# Side-chain replacements in a minibinder against an HD domain-containing protein

The target is an HD domain-containing protein from Archaea.

Target sequence: MPDKLFAINLLKKEGADERVIKHCIAVSKLAVEIACKISKKNKIDVDLNLVKIGGLLHDLGRSKTHGIAHGIVGAEILRNLIKDINLSPNDKIFIEKLARICERHIGAGIDKEEATILGIGEKDYLPETIEEKIIAHADNLIAQDKVAGIEQTIENFERKLGKNHKAVKRIVELNNYINSLLKYSIGLNK

Starting binder sequence: PDLPGLRRFARKFKAQYGYPVDLEEAASPAGLEKLLTTFLLVAADDSDWYDDDELEAELRAIVRSS

Predicted starting complex, target first:
Amino acid sequence: MPDKLFAINLLKKEGADERVIKHCIAVSKLAVEIACKISKKNKIDVDLNLVKIGGLLHDLGRSKTHGIAHGIVGAEILRNLIKDINLSPNDKIFIEKLARICERHIGAGIDKEEATILGIGEKDYLPETIEEKIIAHADNLIAQDKVAGIEQTIENFERKLGKNHKAVKRIVELNNYINSLLKYSIGLNK
Amino acid sequence: PDLPGLRRFARKFKAQYGYPVDLEEAASPAGLEKLLTTFLLVAADDSDWYDDDELEAELRAIVRSS
Repeated sequence: MPDKLFAINLLKKEGADERVIKHCIAVSKLAVEIACKISKKNKIDVDLNLVKIGGLLHDLGRSKTHGIAHGIVGAEILRNLIKDINLSPNDKIFIEKLARICERHIGAGIDKEEATILGIGEKDYLPETIEEKIIAHADNLIAQDKVAGIEQTIENFERKLGKNHKAVKRIVELNNYINSLLKYSIGLNK
Repeated sequence: PDLPGLRRFARKFKAQYGYPVDLEEAASPAGLEKLLTTFLLVAADDSDWYDDDELEAELRAIVRSS
């Protein structure tokens, strides 16, 4: 099973600089804290190891590019490991989950229309699992390597895209969803 | 459209973000709006890493002049 040492070594091997590594460590720590709180509060089964390692590797693609494709590039690096290295079936499944985290973490994900325009794919890249959602949200709370809060990220997206842009709405909705899990029992609504 | 300006923008955009620009497509009105949409999504995500204000101003000037 991939661990913290595997994740840090992979970041370094692929060429991630210290700024990227510090950012990923900060996101991993915050994501695990959020995951623990959600798990306790709601009795939801959250894979804490996946959250920890997913946080460490979510920006793996920034070793190659800082553009919006860094999510897809990170996923490709991880999926190539599945092809190129003799791994246990369980490790292959875990790495595939990491790849999904990478490609679905930008903002609160990228829908099919946006992905097509950007040339990164012809499908939705939206966080679907609780682990994917926690990591995307934790990333949105951090500026560089410090917790800065969701308002800074919302302002950045609004400034570029406008308040009514669907990418902004998704970030707000993800924030509201995670906060509801931190404050209320999951069984209250749908 | 300002083709020399668009060519300069495309080089900077590719160098900074790794995004190749199809200059023939981007020179059309629809292509230029698509390029602006693409840039704004990229810049919104990367604002913690880069100050994109000058590059944004370049693209918006090209859009305004077309």

All structures and binding effects described here are computed predictions, not measurements.

## W49Y

Replacing W49, in the binder's third helix, with tyrosine gives a variant that ranks worse than the starting design. The tryptophan rests against target residues R19, V20, H23 and R62, whereas the tyrosine variant cannot be placed reliably on the target. The smaller ring may cover too little of this patch. The starting design remains the template, the best design so far, from which the next variant is made.

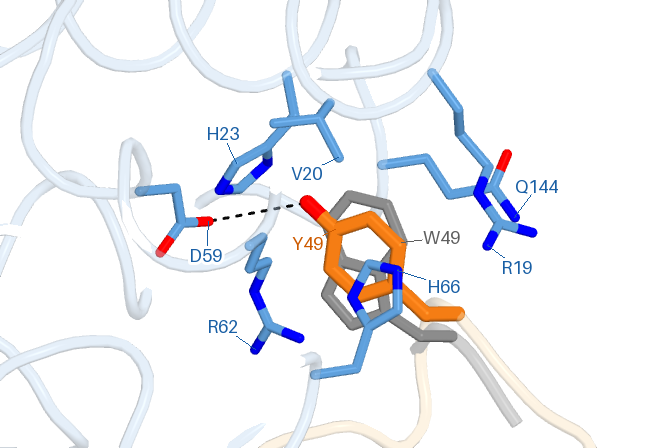
W49Y, with the old side chain in gray, the new one in orange, and target residues including R19, V20, H23 and R62 in blue. These views use one predicted model apiece and draw its polar contacts as dashes; the discussion ignores those that don't recur across predictions.

## A44K

A44K, also in helix 3, is predicted to be harmful and is not kept. The alanine's methyl group fits against target F157, K160 and L161. With lysine, no dependable bound arrangement emerges. A long, positive side chain probably crowds this spot and may repel target K160.

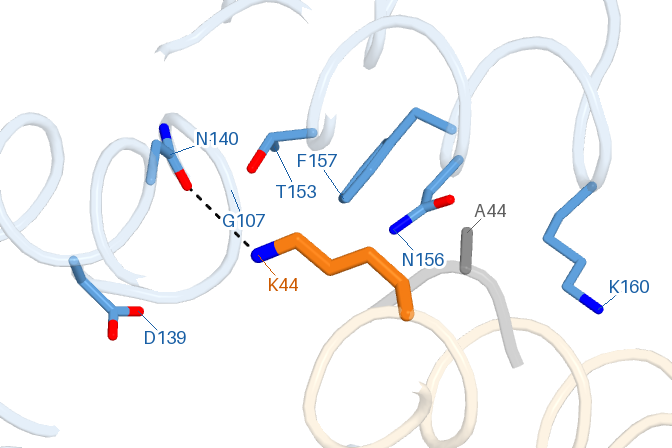
A44K near target N156, F157 and K160.

## L40D

The helix 3 replacement L40D ranks about level with the template, which stays unchanged. Leucine and aspartate both lie against target K160, and the acid forms no salt bridge with it. Elsewhere, hydrogen bonds appear from binder D48 to target N156 and from binder Y50 to target H66, without a net benefit. Position 40 apparently does not require a hydrophobic residue.

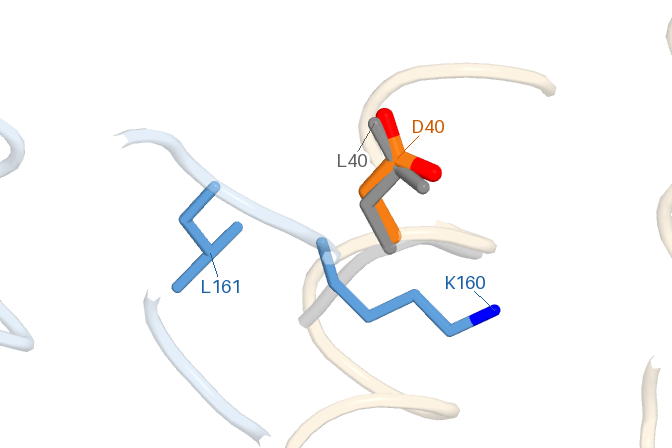
L40D beside target K160 and L161.

## Y50N

Y50N, in the loop after helix 3, is predicted to be harmless but no help. The tyrosine leans on target H66, which the shorter asparagine only grazes. That ring contact therefore seems to contribute little in this design. The template keeps Y50.

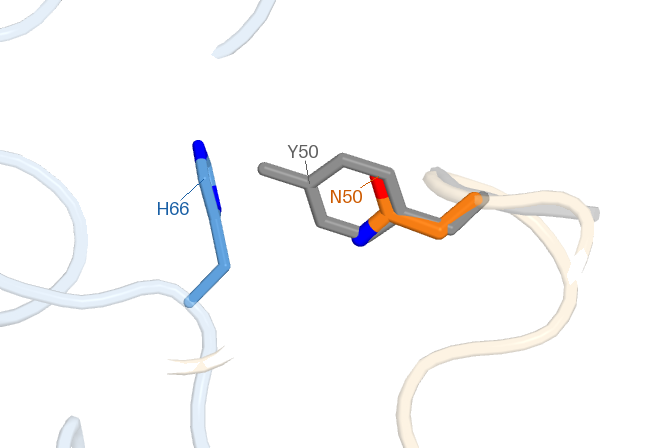
Y50N beside target H66.

## Y19E and A44E

With Y19E in the loop after helix 1 and A44E in helix 3, the variant is less likely to bind, by the model, and is set aside. In the template, Y19 contacts target I68 and L118, while A44 sits against target F157, K160 and L161. The variant has no trustworthy modelled complex. Both replacements bring charge to largely nonpolar surfaces, where shedding water is costly, so either or both could be responsible.

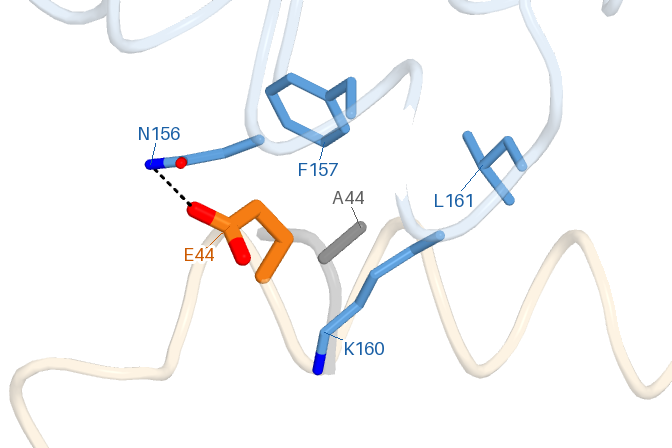
A44E among target N156, F157, K160 and L161.

## W49E

Glutamate in place of binder W49 ranks worse, so the tryptophan stays. An acid might seem a good partner for target R19 and R62, but the prediction settles on no clear binding mode. The likely loss is the broad, flat surface that tryptophan offers those arginines and the neighboring V20 and H23.

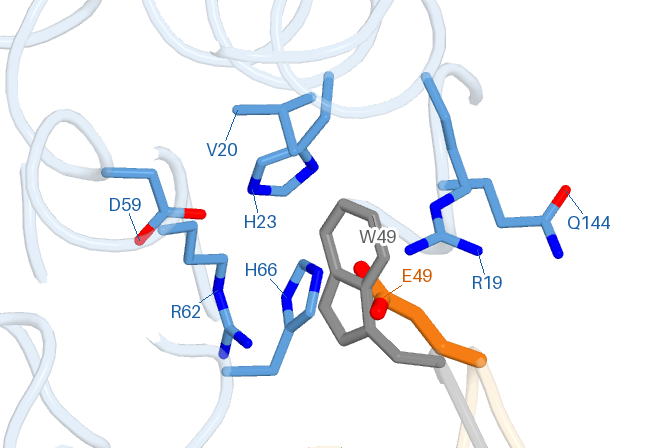
W49E near target R19, V20, H23 and R62.

## L40F and D46I

Making L40F and D46I together in helix 3 is predicted to be harmful, and neither is carried forward. The template's L40 touches target K160, and its D46 forms a salt bridge with target R62. The variant's position on the target is uncertain. Isoleucine cannot preserve the charge pair, which is a plausible cause, but the bulk of phenylalanine could also matter.

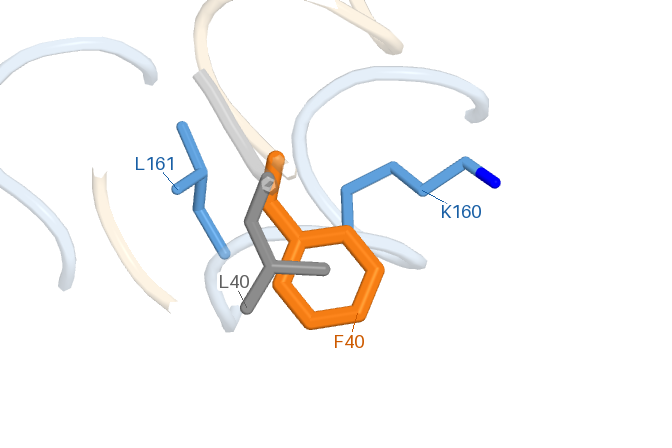
L40F beside target K160 and L161.

## D45Y and D46E

The adjacent helix 3 replacements D45Y and D46E rank better, and this variant becomes the template. Previously, both aspartates paired with target R62, and D45 also touched target I106. Now E46 maintains a salt bridge to R62, while Y45 lies against target I68, I106, G107 and F157. Binder Y17 loses its backbone hydrogen bond to target T65, and binder Y19 its contact with target I68.

A reasonable reading is that one acid is enough for the arginine, leaving position 45 free to fill a mostly hydrophobic site. This comparison alone cannot divide the credit between the replacements.

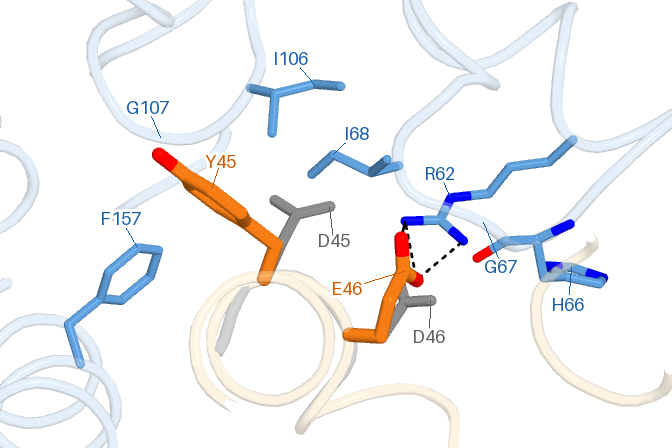
D45Y and D46E with target R62, I68, I106, G107 and F157.

## W49F

On the new template, W49F leaves the ranking essentially unchanged and is not adopted. Phenylalanine still meets target R19, H23 and R62 but no longer reaches V20, and binder E46 gains a hydrogen bond to target H70. A smaller aromatic ring seems adequate in this setting.

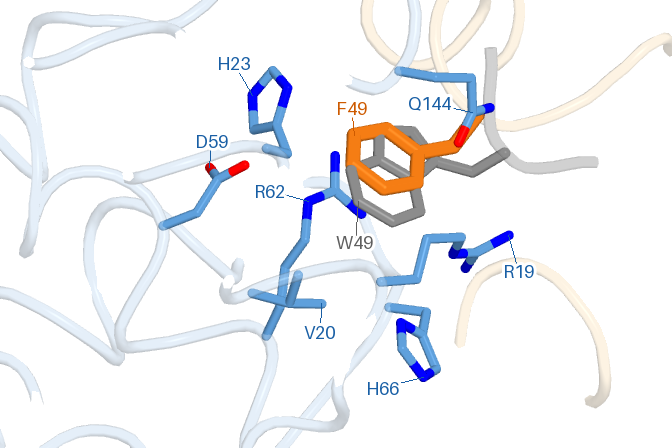
W49F near target R19, V20, H23 and R62.

## W49Y with Y45 and E46 present

In this background, the W49Y variant is about as likely to bind as the template, by the model. Tyrosine retains the contacts with target R19 and R62 and gives up V20 and H23. Binder E46 adds hydrogen bonds to target H70 and the backbone of target I68, while the backbone of binder D48 loses its bond to target Q144.

The same replacement ranks worse in the starting design. Perhaps Y45 and E46 anchor the helix well enough to make position 49 less critical, an example of how a replacement's effect depends on its surroundings. The template retains W49.

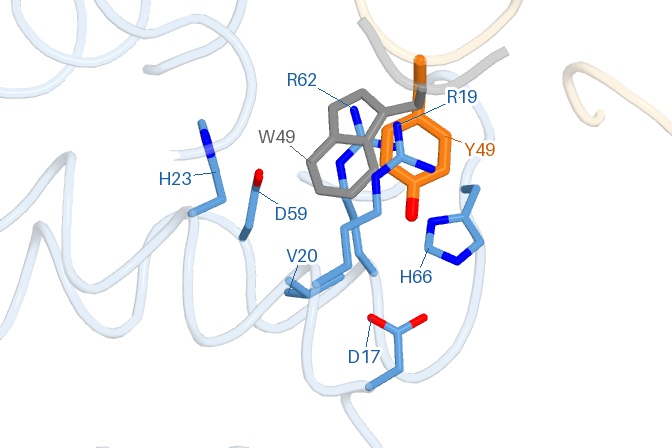
W49Y with target R19, V20, H23 and R62.

## L40A and L41R

Combining L40A and L41R in helix 3 ranks worse, and both are dropped. The template's L40 touches target K160, and its L41 nestles against target L118 and L161. No convincing complex is predicted for the variant. Forcing a charged arginine among leucines is the likelier problem, since position 40 tolerates aspartate in the earlier template, though the effects are not separated here.

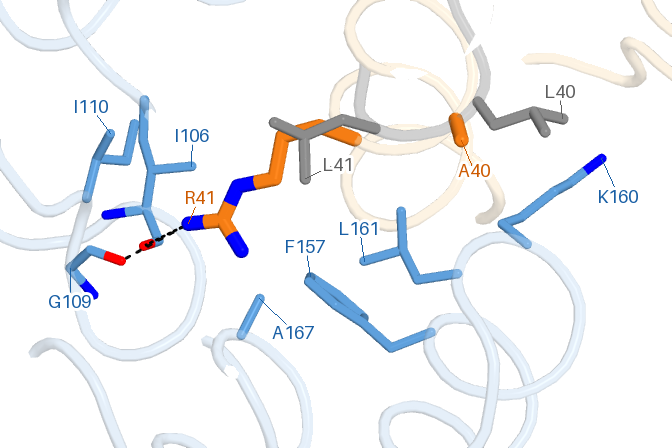
L41R and L40A near target I110, F157, K160 and L161.

## L41D

On its own, L41D is predicted to be harmful, so L41 stays. Aspartate is poorly suited to take over the leucine's nonpolar contacts with target L118 and L161, and the binder can no longer be positioned with confidence. Together with the arginine variant, this suggests that position 41 needs a hydrophobic side chain and tolerates neither charge.

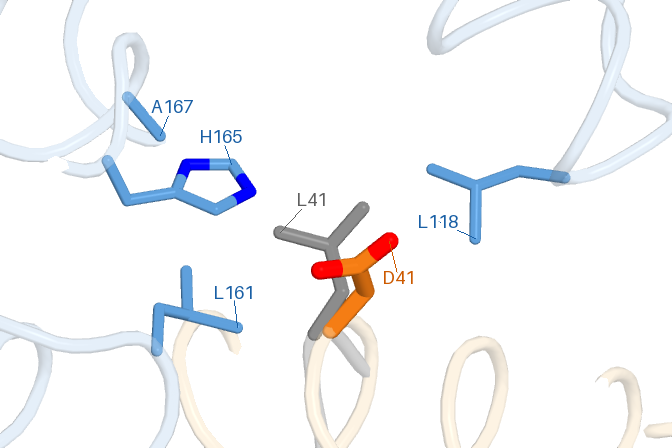
L41D near target L118, L161, H165 and A167.

## G18D

G18D, in the loop after helix 1, ranks far better and enters the template. Glycine has no lasting contact with the target, whereas aspartate hydrogen-bonds to target T65. Elsewhere, binder E46 gains a hydrogen bond to target H70, and binder L40 loses touch with target K160.

A carboxylate is a good acceptor for a threonine hydroxyl, and removing glycine may also stiffen the loop. The changed contacts alone do not clearly explain so large a gain.

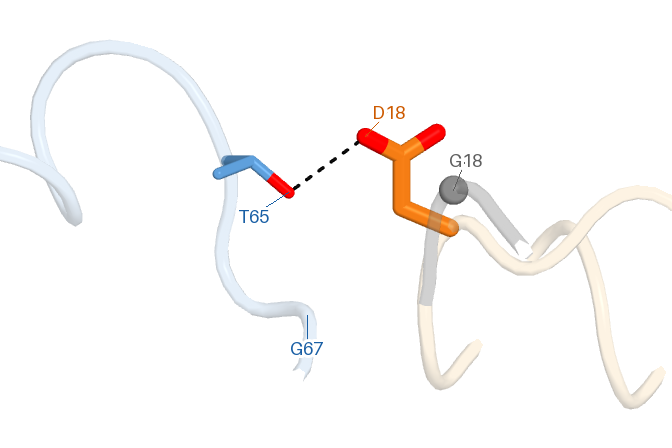
G18D beside target T65 and G67.

## D52S

Serine in place of D52, in helix 4, is predicted to be helpful and is carried forward. The template's salt bridge from D52 to target K160 becomes a hydrogen bond. In addition, binder Y19 bonds to the backbone of target L118, binder T37 meets target I117, and binder Y50 settles against target H66.

Binder D53 and E56 also pair with K160, so the charge at position 52 may be redundant. Removing it could ease repulsion among these acids and let the binder seat better.

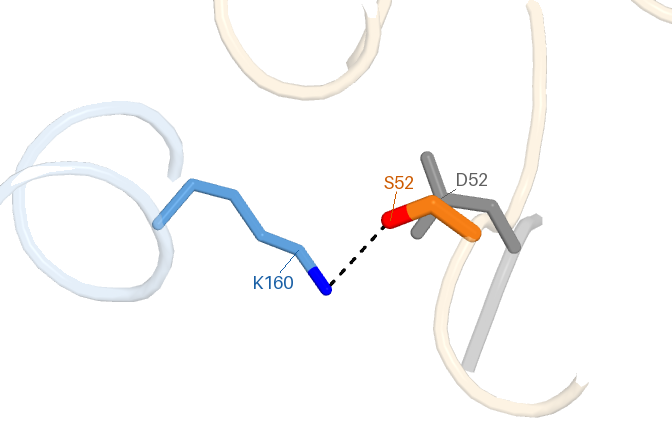
D52S beside target K160.

## D18S and Y45S

Introducing D18S in the loop and Y45S in helix 3 makes binding less likely, by the model, and the template stands. S18 preserves the hydrogen bond to target T65, though not the aspartate's contact with target H66. In the current template, Y45 lies against target I68, I106, G107, I110, E114 and F157, and hydrogen-bonds to E114, R170 and the backbone of G109. S45 merely brushes I68, I106 and F157.

Other contacts come and go: binder V42 gains target I68, for example, while binder Y19 stops packing against target L118. Emptying the tyrosine's site probably matters most, but a contribution from D18S cannot be excluded.

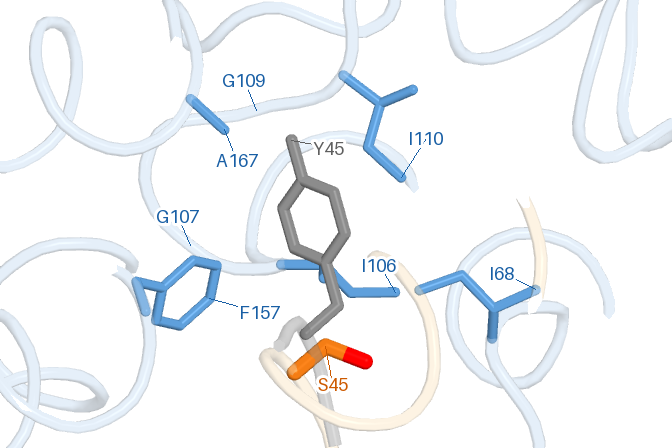
Y45S among target I68, I106, G107, G109, I110 and F157.

## E46W

The E46W variant, altered in helix 3, ranks worse and is not retained. Glutamate forms a salt bridge with target R62 and touches target I68. Tryptophan instead spreads over target R62, H66, G67 and H70. Binder S47 and D48 gain hydrogen bonds to target N156, but those from binder Y19 to target L118 and from binder Y45 to target E114 disappear. The wider contact apparently fails to make up for the lost charge pair and the disturbance elsewhere.

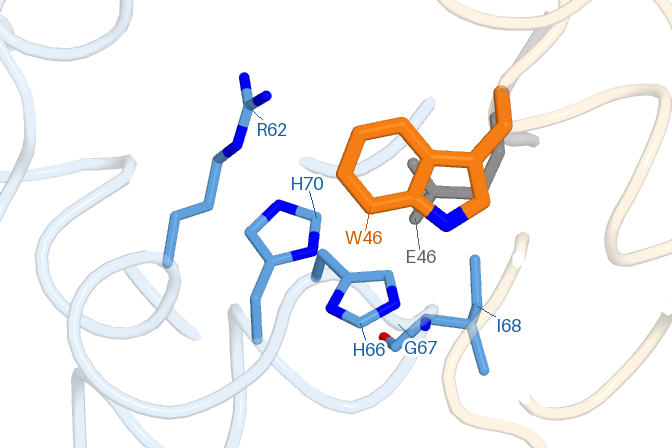
E46W with target R62, H66, G67, I68 and H70.

## The design with G18D, D45Y, D46E and D52S

The best design overall carries these four replacements and ranks far better than the start. Its interface is predicted with confidence.

Final binder sequence: PDLPGLRRFARKFKAQYDYPVDLEEAASPAGLEKLLTTFLLVAAYESDWYDSDELEAELRAIVRSS

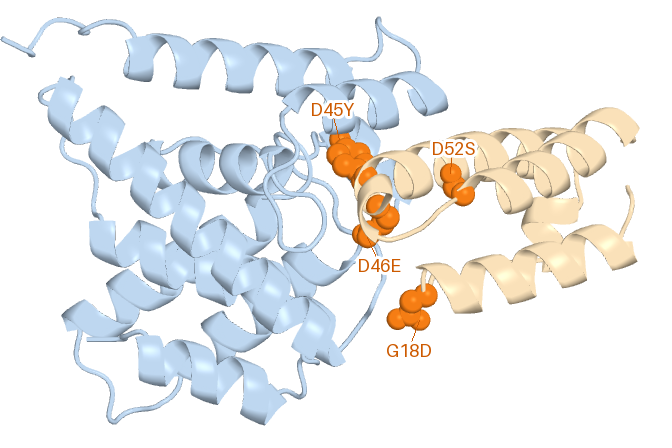
The whole final complex, with the target in pale blue, the binder in pale orange, and side chains that differ from the start as orange spheres.

## What this target wants from a binder

The predictions favor an interface built on binder helix 3. They prefer a hydrophobic residue at 41 against target L118 and L161, and a small one at 44 beside target F157. They also favor tyrosine at 45, with its ring against target I68, I106 and F157, together with an acid at 46 for target R62. Position 49 suits an aromatic ring near target R19 and R62, with smaller rings matching tryptophan when Y45 and E46 are present.

Outside that helix, the predictions favor aspartate at 18, bonded to target T65, and neutral serine at 52, with binder D53 and E56 supplying the charge for target K160. Positions 40 and 50 show some latitude. The changes to avoid, by the model, are charges at 41 or 44 and glutamate at 49, and probably also shrinking Y45 or removing the acid at 46.